# A minibinder on the helices and loop of a DUF2203 protein

Target, a bacterial DUF2203 family protein: MSFRFDRHYTVAQAQALLPRVQQTLARLRELRKAINRFNSQVTRQFPLGFDLGGPALHRHIRRQLEWEDILRNLDDQCIIVRDLDRGLVDFPSLREGREVFLCWEEGEPQIAYWHDLDAGYAGRQPL

Starting minibinder, 80 residues: GMEETLERVRELVKLMEENPDDDEIMEKSLDEIIELAENAESKEELLEIVEIIMTSNVKVKNQEIPEKFLTKLIKVLAAR

Predicted structure:
Amino acid sequence: MSFRFDRHYTVAQAQALLPRVQQTLARLRELRKAINRFNSQVTRQFPLGFDLGGPALHRHIRRQLEWEDILRNLDDQCIIVRDLDRGLVDFPSLREGREVFLCWEEGEPQIAYWHDLDAGYAGRQPL
Amino acid sequence: GMEETLERVRELVKLMEENPDDDEIMEKSLDEIIELAENAESKEELLEIVEIIMTSNVKVKNQEIPEKFLTKLIKVLAAR
């Protein structure tokens, strides 16, 4: 029988990652805010024309690339951000030989819940 | 190849730099650059295309043209 995910976390392993996951979520929110702010400004007129080689565009492109790199790194680690605003994150795990998710929402002090792969946040149960 | 693609991007940038008041040249050049970026064979090629634009001296007076270009470029970047 094959598993859906290539990586599985124990409770302790997922718990150890939470400080970095929190930093990652905060960075993703910062990037989204800055990207959205730039996009809202692109329609403004400039006296000498819009500078395609200027530092504002350079920063915007670098932010887009960082965003992509972060998402790729999360995907490579099988860390699933379900909702960026809520900070809802799932970690693949094994419970009695079967695949489940360890479920964490930012603000919770530790990994304390799990749910079946198809159940989602609403179906989570205490460890 | 990548070398051929980057040479074309540099040609288009130079054309735009030499024709700062020509909206048709700007729009056609930026549309071709987007097509090249969409067809980039690697992330490295895509990043080099972006770098050429970011170090250019192209200034576009008709604001609708860069708005359209950036919308498309962001979509290309997000897909990678």
């Amino acid at each position: 029988m094959s598993f859906r995910f290539d990586r599985h976390y124990t409770v302790a392993q997922a718990q150890a990652l939470l400080p970095r996951v929190q930093q990652t979520l905060a960075r993703l929110r910062e990037l989204r805010k800055a990207i959205n702010r730039f996009n809202s400004q692109v329609t403004r007129q400039f006296p000498l024309g819009f500078d395609l080689g200027g530092p504002a565009l350079h920063r915007h492109i670098r932010r887009q690339l960082e965003w992509e790199d972060i998402l790729r790194n999360l995907d490579d680690q099988c860390i699933i951000v379900r909702d960026l605003d809520r900070g809802l994150v799932d970690f693949p795990s094994l419970r009695e030989g079967r695949e489940v998710f360890l479920c964490w929402e930012e603000g919770e002090p530790q990994i304390a819940y799990w749910h079946d792969l198809d159940a989602g946040y609403a179906g989570r149960q205490p460890l | 190849g990548m070398e051929e693609t980057l040479e074309r991007v540099r040609e288009l940038v130079k054309l735009m730099e030499e024709n700062p008041d020509d909206d048709e040249i700007m729009e056609k050049s930026l549309d071709e650059i987007i097509e090249l970026a969409e067809n980039a064979e690697s992330k490295e090629e895509l990043l080099e295309i972006v770098e050429i634009i970011m170090t250019s001296n192209v200034k576009v007076k008709n604001q609708e043209i860069p708005e359209k270009f950036l919308t498309k470029l962001i979509k290309v970047l997000a897909a990678r």

The site comprised two helical stretches of the target, bearing V42, T43 and F46 on one and L57 through R72 on the other, and the loop from G49 to G54 between them. Binder loop residues V58 and V60 paired backbones with target L52 and F50, while the binder's third and fourth helices covered the nearby hydrophobic surface. All structures and binding outcomes here were computed, not measured.

## Around target F46 and L48

The mutation Q to I at binder position 63 was predicted to be neutral for binding. Glutamine, on helix 4, had only grazed target T43 and F46, whereas isoleucine packed against V42 and F50. The added nonpolar contact brought no evident benefit, and the starting sequence remained the working design.

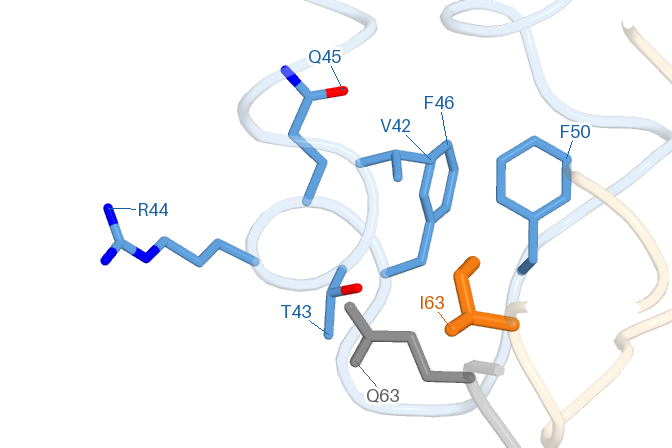
Q to I at position 63 near target V42, T43, F46 and F50, with the old side chain gray, the new one orange and target residues blue. Throughout, dashed lines are the polar contacts of just the one model drawn; a bond that most other predictions lack is treated as absent in the text.

When M to L at position 54 and K to F at position 61 were introduced together, predicted binding improved. On helix 3, leucine kept methionine's contacts with target H58 and I61 and added L57. In the loop, lysine had hardly reached target G49, but phenylalanine lay against both G49 and L48. Binder Q63 and P66 also settled onto target F46, although binder F69 lost target L52 and binder R80 lost its hydrogen bond to target R72. Either mutation could have helped by burying more nonpolar surface. This mutant became the working design.

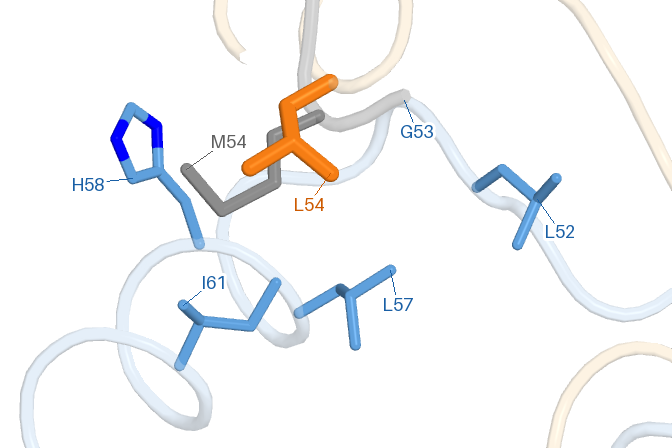
M to L at position 54, with target L57, H58 and I61.

## The helix faces and the loop between them

With L to K at position 77 in place, predicted binding was far weaker than for the working design. Leucine on helix 4 had rested on target L65, and the mutant yielded no reliable pose. A charged side chain probably suited this leucine pairing poorly.

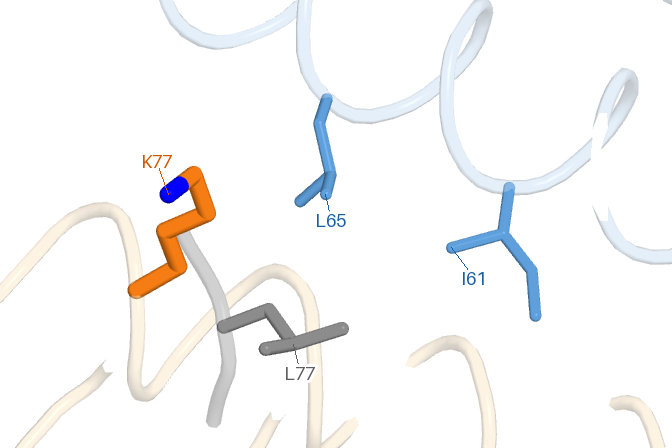
L to K at position 77, overlaid on the earlier pose beside target I61 and L65.

In silico, V to F at position 58 sharply lowered affinity. Valine had both packed against target L52 and hydrogen-bonded to its backbone. The mutant could not be placed with confidence, perhaps because a large ring obstructed the close approach that backbone pairing requires.

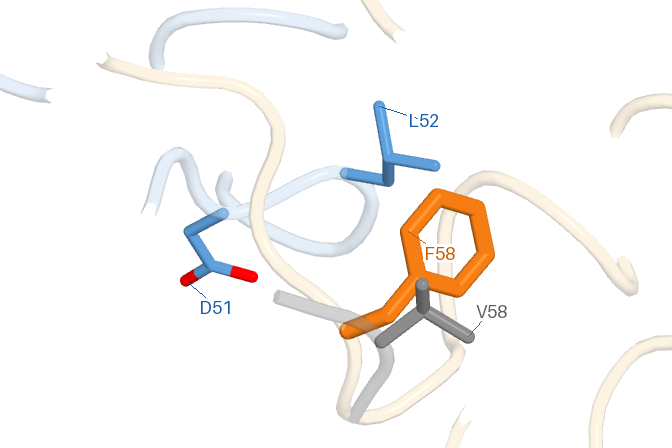
V to F at position 58, overlaid on the earlier pose beside target D51 and L52.

Against the working design, T to H at position 55 with L to V at position 73 was predicted to make a much poorer binder. Threonine had only brushed target G53, and leucine target I61. Such marginal contacts did not explain why the pose became uncertain, and neither mutation was tested alone.

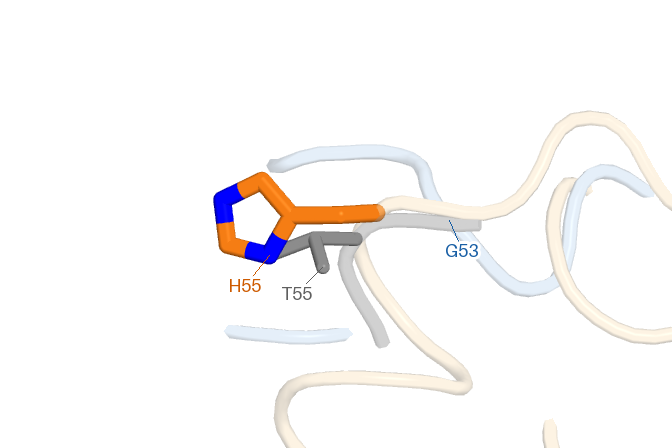
T to H at position 55, overlaid on the earlier pose beside target G53.

The mutant with L to F at position 70 was expected to bind far more weakly than the working design. Leucine had fitted against target L57 and I61, and no dependable pose emerged with phenylalanine. Both are hydrophobic, so the flat, bulky ring was presumably the wrong shape.

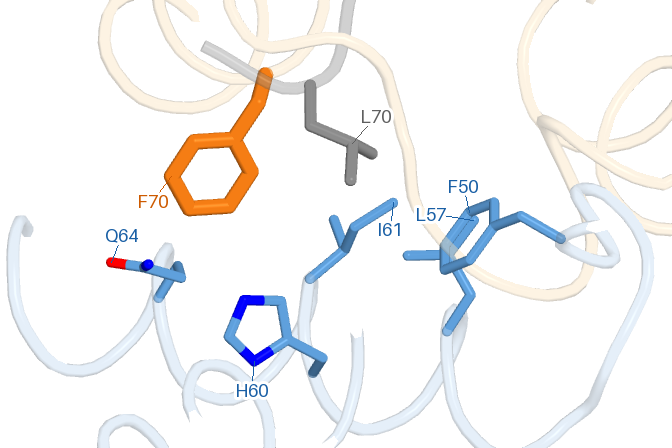
L to F at position 70, overlaid on the earlier pose beside target L57, H60 and I61.

Changing L to Q at position 54 was unfavorable for predicted binding. Glutamine still packed on target H58 and formed hydrogen bonds to it and, through the backbone, to G54, but it gave up leucine's contacts with L57 and I61. The polar bonds apparently did not repay the lost hydrophobic packing. None of these mutations was retained.

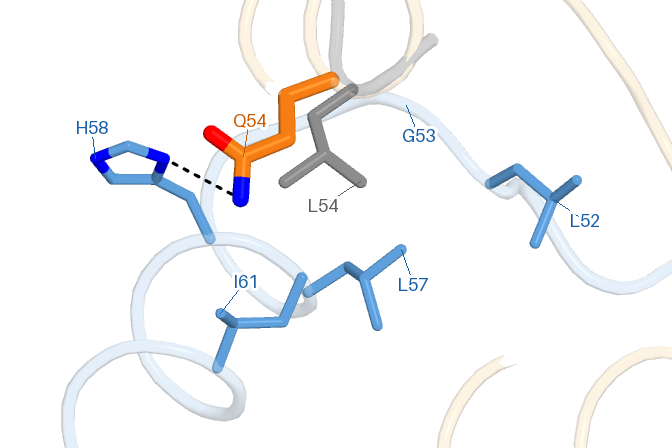
L to Q at position 54, with target L57, H58 and I61.

## Target F50 and its neighbors

When Q to R at position 63 and P to F at position 66 entered the working design, predicted binding improved greatly. Arginine preserved glutamine's hydrogen bond to target T43 and contact with F46, and also packed on T43. Proline had touched target F46 and F50; phenylalanine spanned V42, F50, L52 and L57, plausibly filling a hollow that proline was too small to occupy. Binder I53 replaced binder L30 against target L52. The share due to each mutation was unresolved, and both were carried forward.

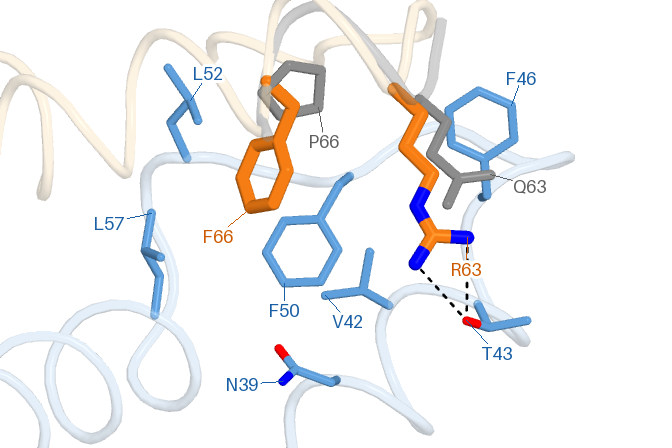
Q to R at position 63 and P to F at position 66, with target V42, T43, F46, F50, L52 and L57.

With F to W at position 61 and F to R at position 66, modelled binding was much weaker, and no credible pose remained. The phenylalanines had covered target L48 and G49 and the cluster around F50, respectively. Charge in that cluster was a likely liability, though the larger tryptophan may also have contributed.

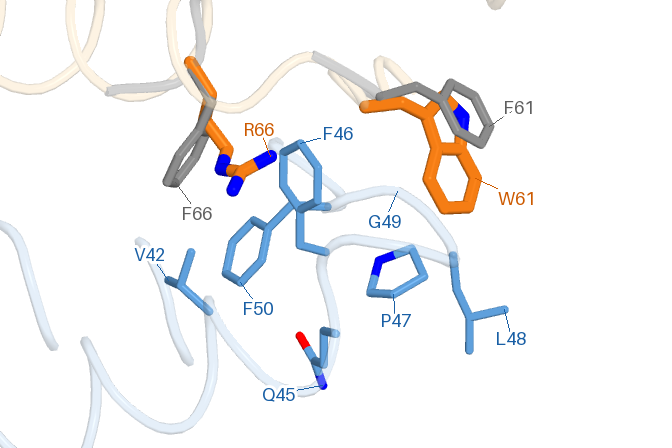
F to W at position 61 and F to R at position 66, overlaid on the earlier pose beside target V42, L48, G49 and F50.

In silico, V to I at position 60 together with L to H at position 70 lowered affinity. Isoleucine reproduced valine's backbone bond to target F50 and packing on L52. Histidine kept target H60 but exchanged L57 and I61 for Q64, suggesting that a polar ring served the aliphatic patch poorly. Binder I74 gained target I61 and L65, but binder F66 lost target V42, and the salt bridge from binder K59 to target D51 disappeared. Both double mutants were set aside.

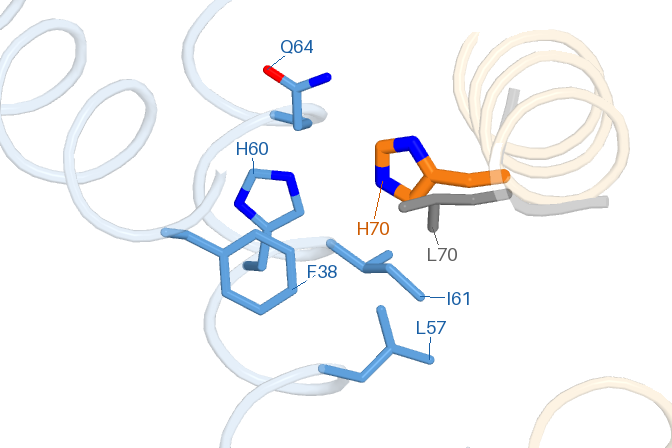
L to H at position 70, with target L57, H60, I61 and Q64.

## Binder helix 3, its adjoining loop and nearby positions

Against the working design, I to Y at position 53 left predicted binding about the same. Tyrosine packed on target I61 instead of L52, and the pose shifted. Binder V58 lost its backbone bond and packing with target L52, and binder L54 left target L57. Meanwhile, binder E51 formed a salt bridge with target R62, and binder K43 met the like-charged target R72. Gains and losses seemingly balanced, and isoleucine was kept.

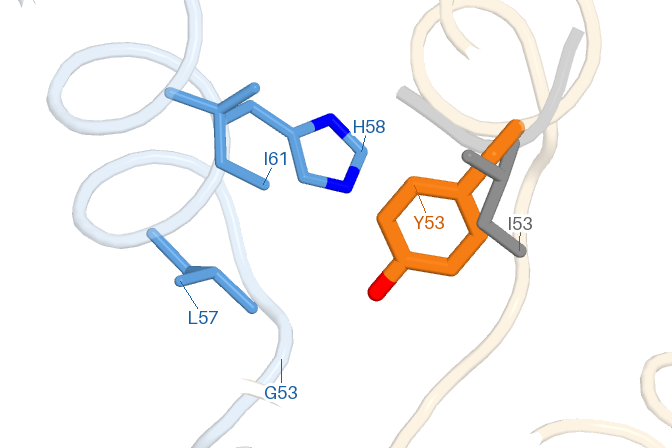
I to Y at position 53 near target L57, H58 and I61, with the old binder overlaid on the new pose.

The mutant combining L to A at position 54 with R to I at position 63 was predicted to bind far more weakly. Alanine made a backbone bond to target G54 but lacked leucine's reach to L57 and I61. Isoleucine packed on target F46 and F50 but lost arginine's hydrogen bond to T43. Its earlier neutrality cast suspicion on the alanine, although that test had involved a different background and a glutamine.

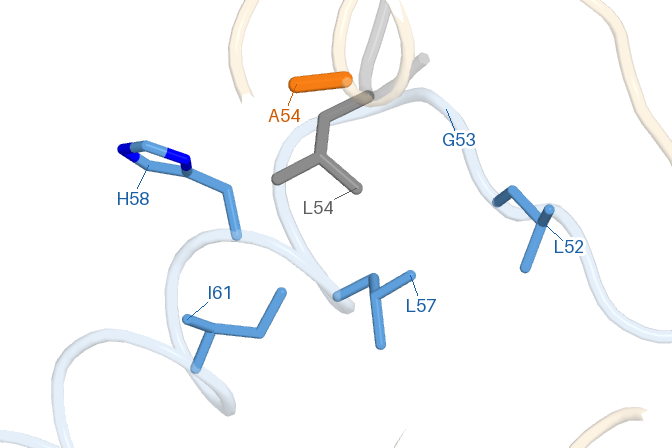
L to A at position 54, with target L57, H58 and I61.

The mutation K to L at position 59 was computed to be strongly unfavorable for binding. Lysine had lain along target G49 and F50 and formed the salt bridge to D51. Leucine could offer no such charge pairing, which may explain why its pose was unresolved.

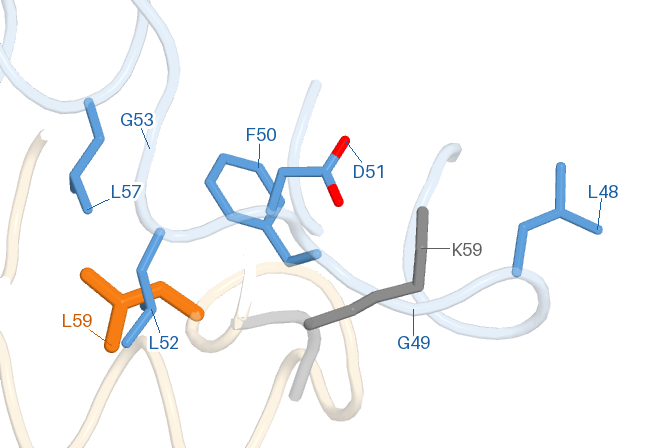
K to L at position 59, overlaid on the earlier pose beside target G49, F50 and D51.

When S to N at position 56 and I to H at position 74 were introduced, predicted binding weakened greatly. Serine had scarcely touched the target loop; asparagine packed on L52 and bonded to the G53 backbone. Histidine added a hydrogen bond to target Q64, on which isoleucine had simply packed. However, binder L70 lost target L57 and I61, and binder K43 approached target R72. These changes may have outweighed the new bonds and fresh packing by binder L47 and L73.

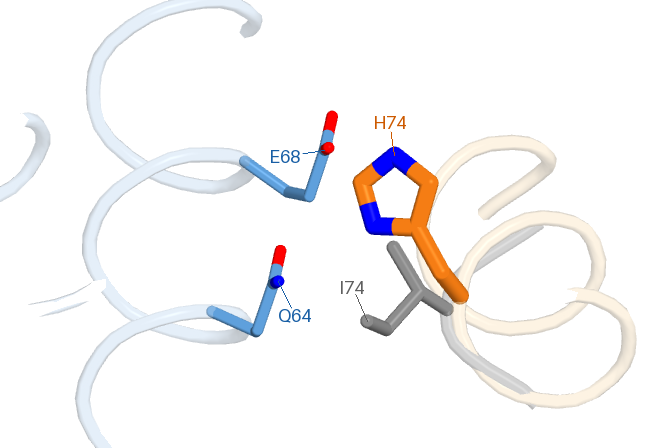
I to H at position 74 near target Q64 and E68, with the old binder overlaid on the new pose.

With L to A at position 54 and F to K at position 61, modelled binding was weaker than for the working design. Alanine again traded target L57 and I61 for the G54 backbone bond, and lysine merely skimmed the L48 and G49 surface that phenylalanine had covered. Both removed nonpolar contact, so either could have been responsible. The working design stayed as it was through all these mutants.

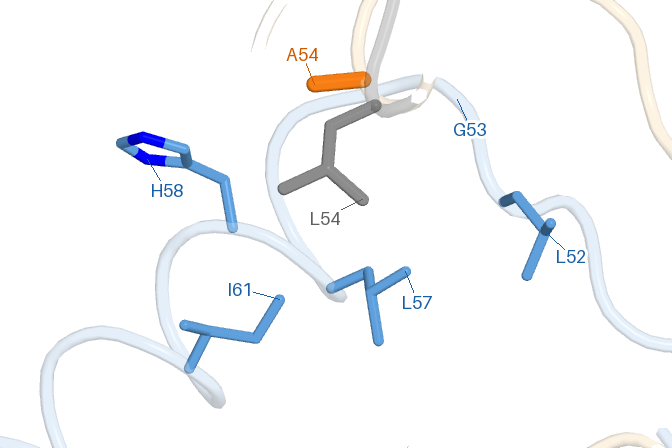
L to A at position 54, shown for this mutant with target L52, L57 and I61.

## Binder helix 4 and its surroundings

In silico, F to S at position 66 markedly lowered affinity. Serine touched target F46 alone, abandoning V42, F50, L52 and L57. Binder L70 gained target F50 but lost I61, and the salt bridge to target D51 broke. This single mutation showed how much the predicted interface depended on F66, which was retained.

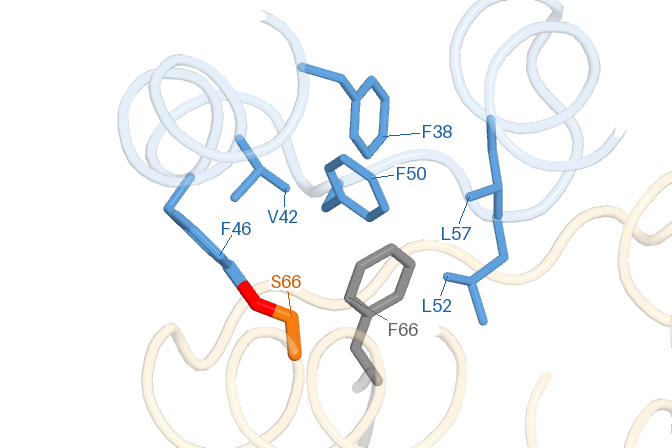
F to S at position 66, with target V42, F46, F50, L52 and L57.

Against the working design, T to R at position 55 with V to I at position 60 was predicted to leave binding essentially unchanged. Threonine had been at the fringe of target G53, and arginine found no lasting partner. Isoleucine kept valine's contacts and added target F46. Its apparent tolerance here pointed to H70 as the likelier cause of the earlier loss involving I60. Neither mutation was adopted.

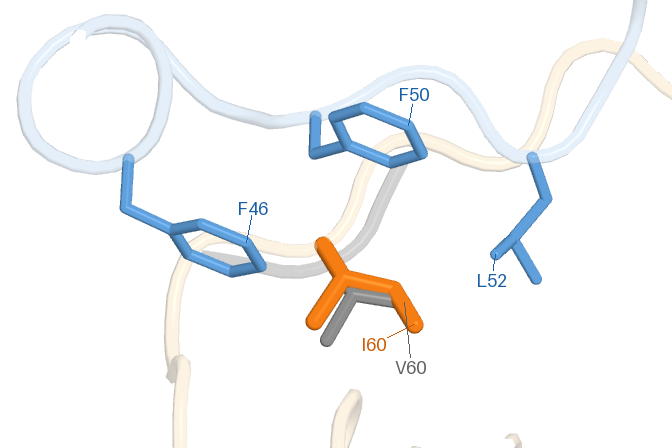
V to I at position 60, with target F46, F50 and L52.

The mutant with A to D at position 78 was expected to bind more tightly than the working design. Alanine had packed on target E68 and offered a backbone hydrogen bond to R72. Aspartate kept the packing and formed a salt bridge with R72, which apparently outweighed having the like-charged E68 nearby. Binder I74 gained target I61, while binder R63 stopped packing on target T43. This became the working design.

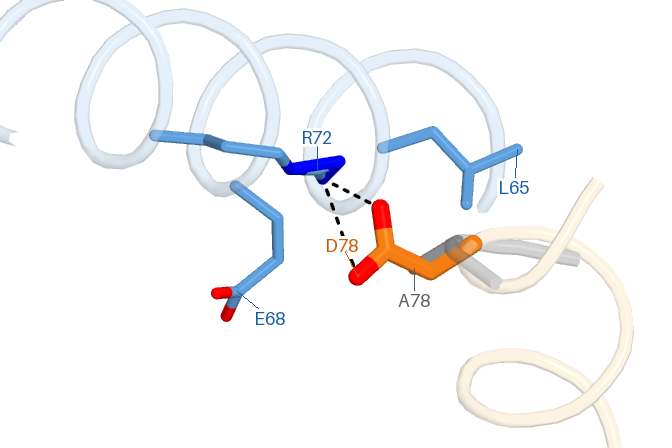
A to D at position 78, with target L65, E68 and R72.

Changing F to Y at position 66 was strongly unfavorable for predicted binding. Tyrosine retained target V42, F50 and L52 but lost F46 and L57, even as binder F69 regained target L52. The hydroxyl probably found neither room nor a polar partner in this hydrophobic cluster, and the mutation was not kept.

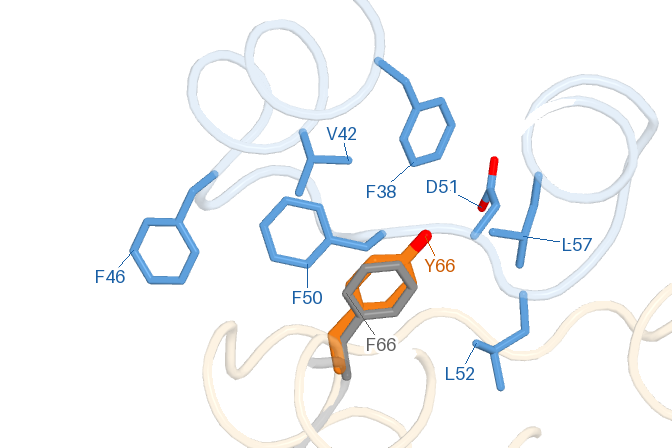
F to Y at position 66, with target V42, F46, F50, L52 and L57.

## The assembled interface

The best design overall carried M to L at position 54, K to F at 61, Q to R at 63, P to F at 66 and A to D at 78. It was predicted to bind far better than the starting design, with a confidently modelled interface.

Final sequence: GMEETLERVRELVKLMEENPDDDEIMEKSLDEIIELAENAESKEELLEIVEIILTSNVKVFNREIFEKFLTKLIKVLDAR

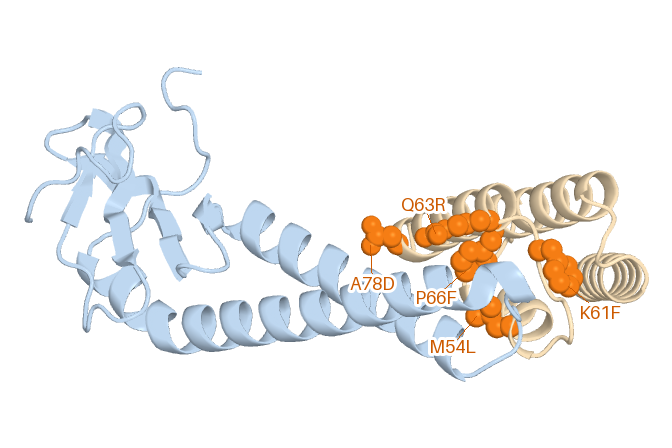
The whole final complex, with the target pale blue, the binder pale orange and side chains that differ from the start as orange spheres.

The predictions favored a closely fitted hydrophobic center: phenylalanine at binder position 66 against target V42, F46, F50, L52 and L57, leucines at 54 and 70 against target L57 and I61, and leucine at 77 against target L65. Along the target loop, they favored compact branched residues at binder positions 58 and 60 for backbone pairing, with lysine at 59 opposite target D51. Binder F61 over target L48 and R63 beside target T43 belonged to favorable pairs of mutations, though their separate contributions remained uncertain. At the edge, aspartate at 78 was favored opposite target R72.

The predictions argued against polar or undersized replacements in the hydrophobic center, even a single added hydroxyl at binder position 66, against phenylalanine at 58 or 70, and against giving up nonpolar packing for new hydrogen bonds.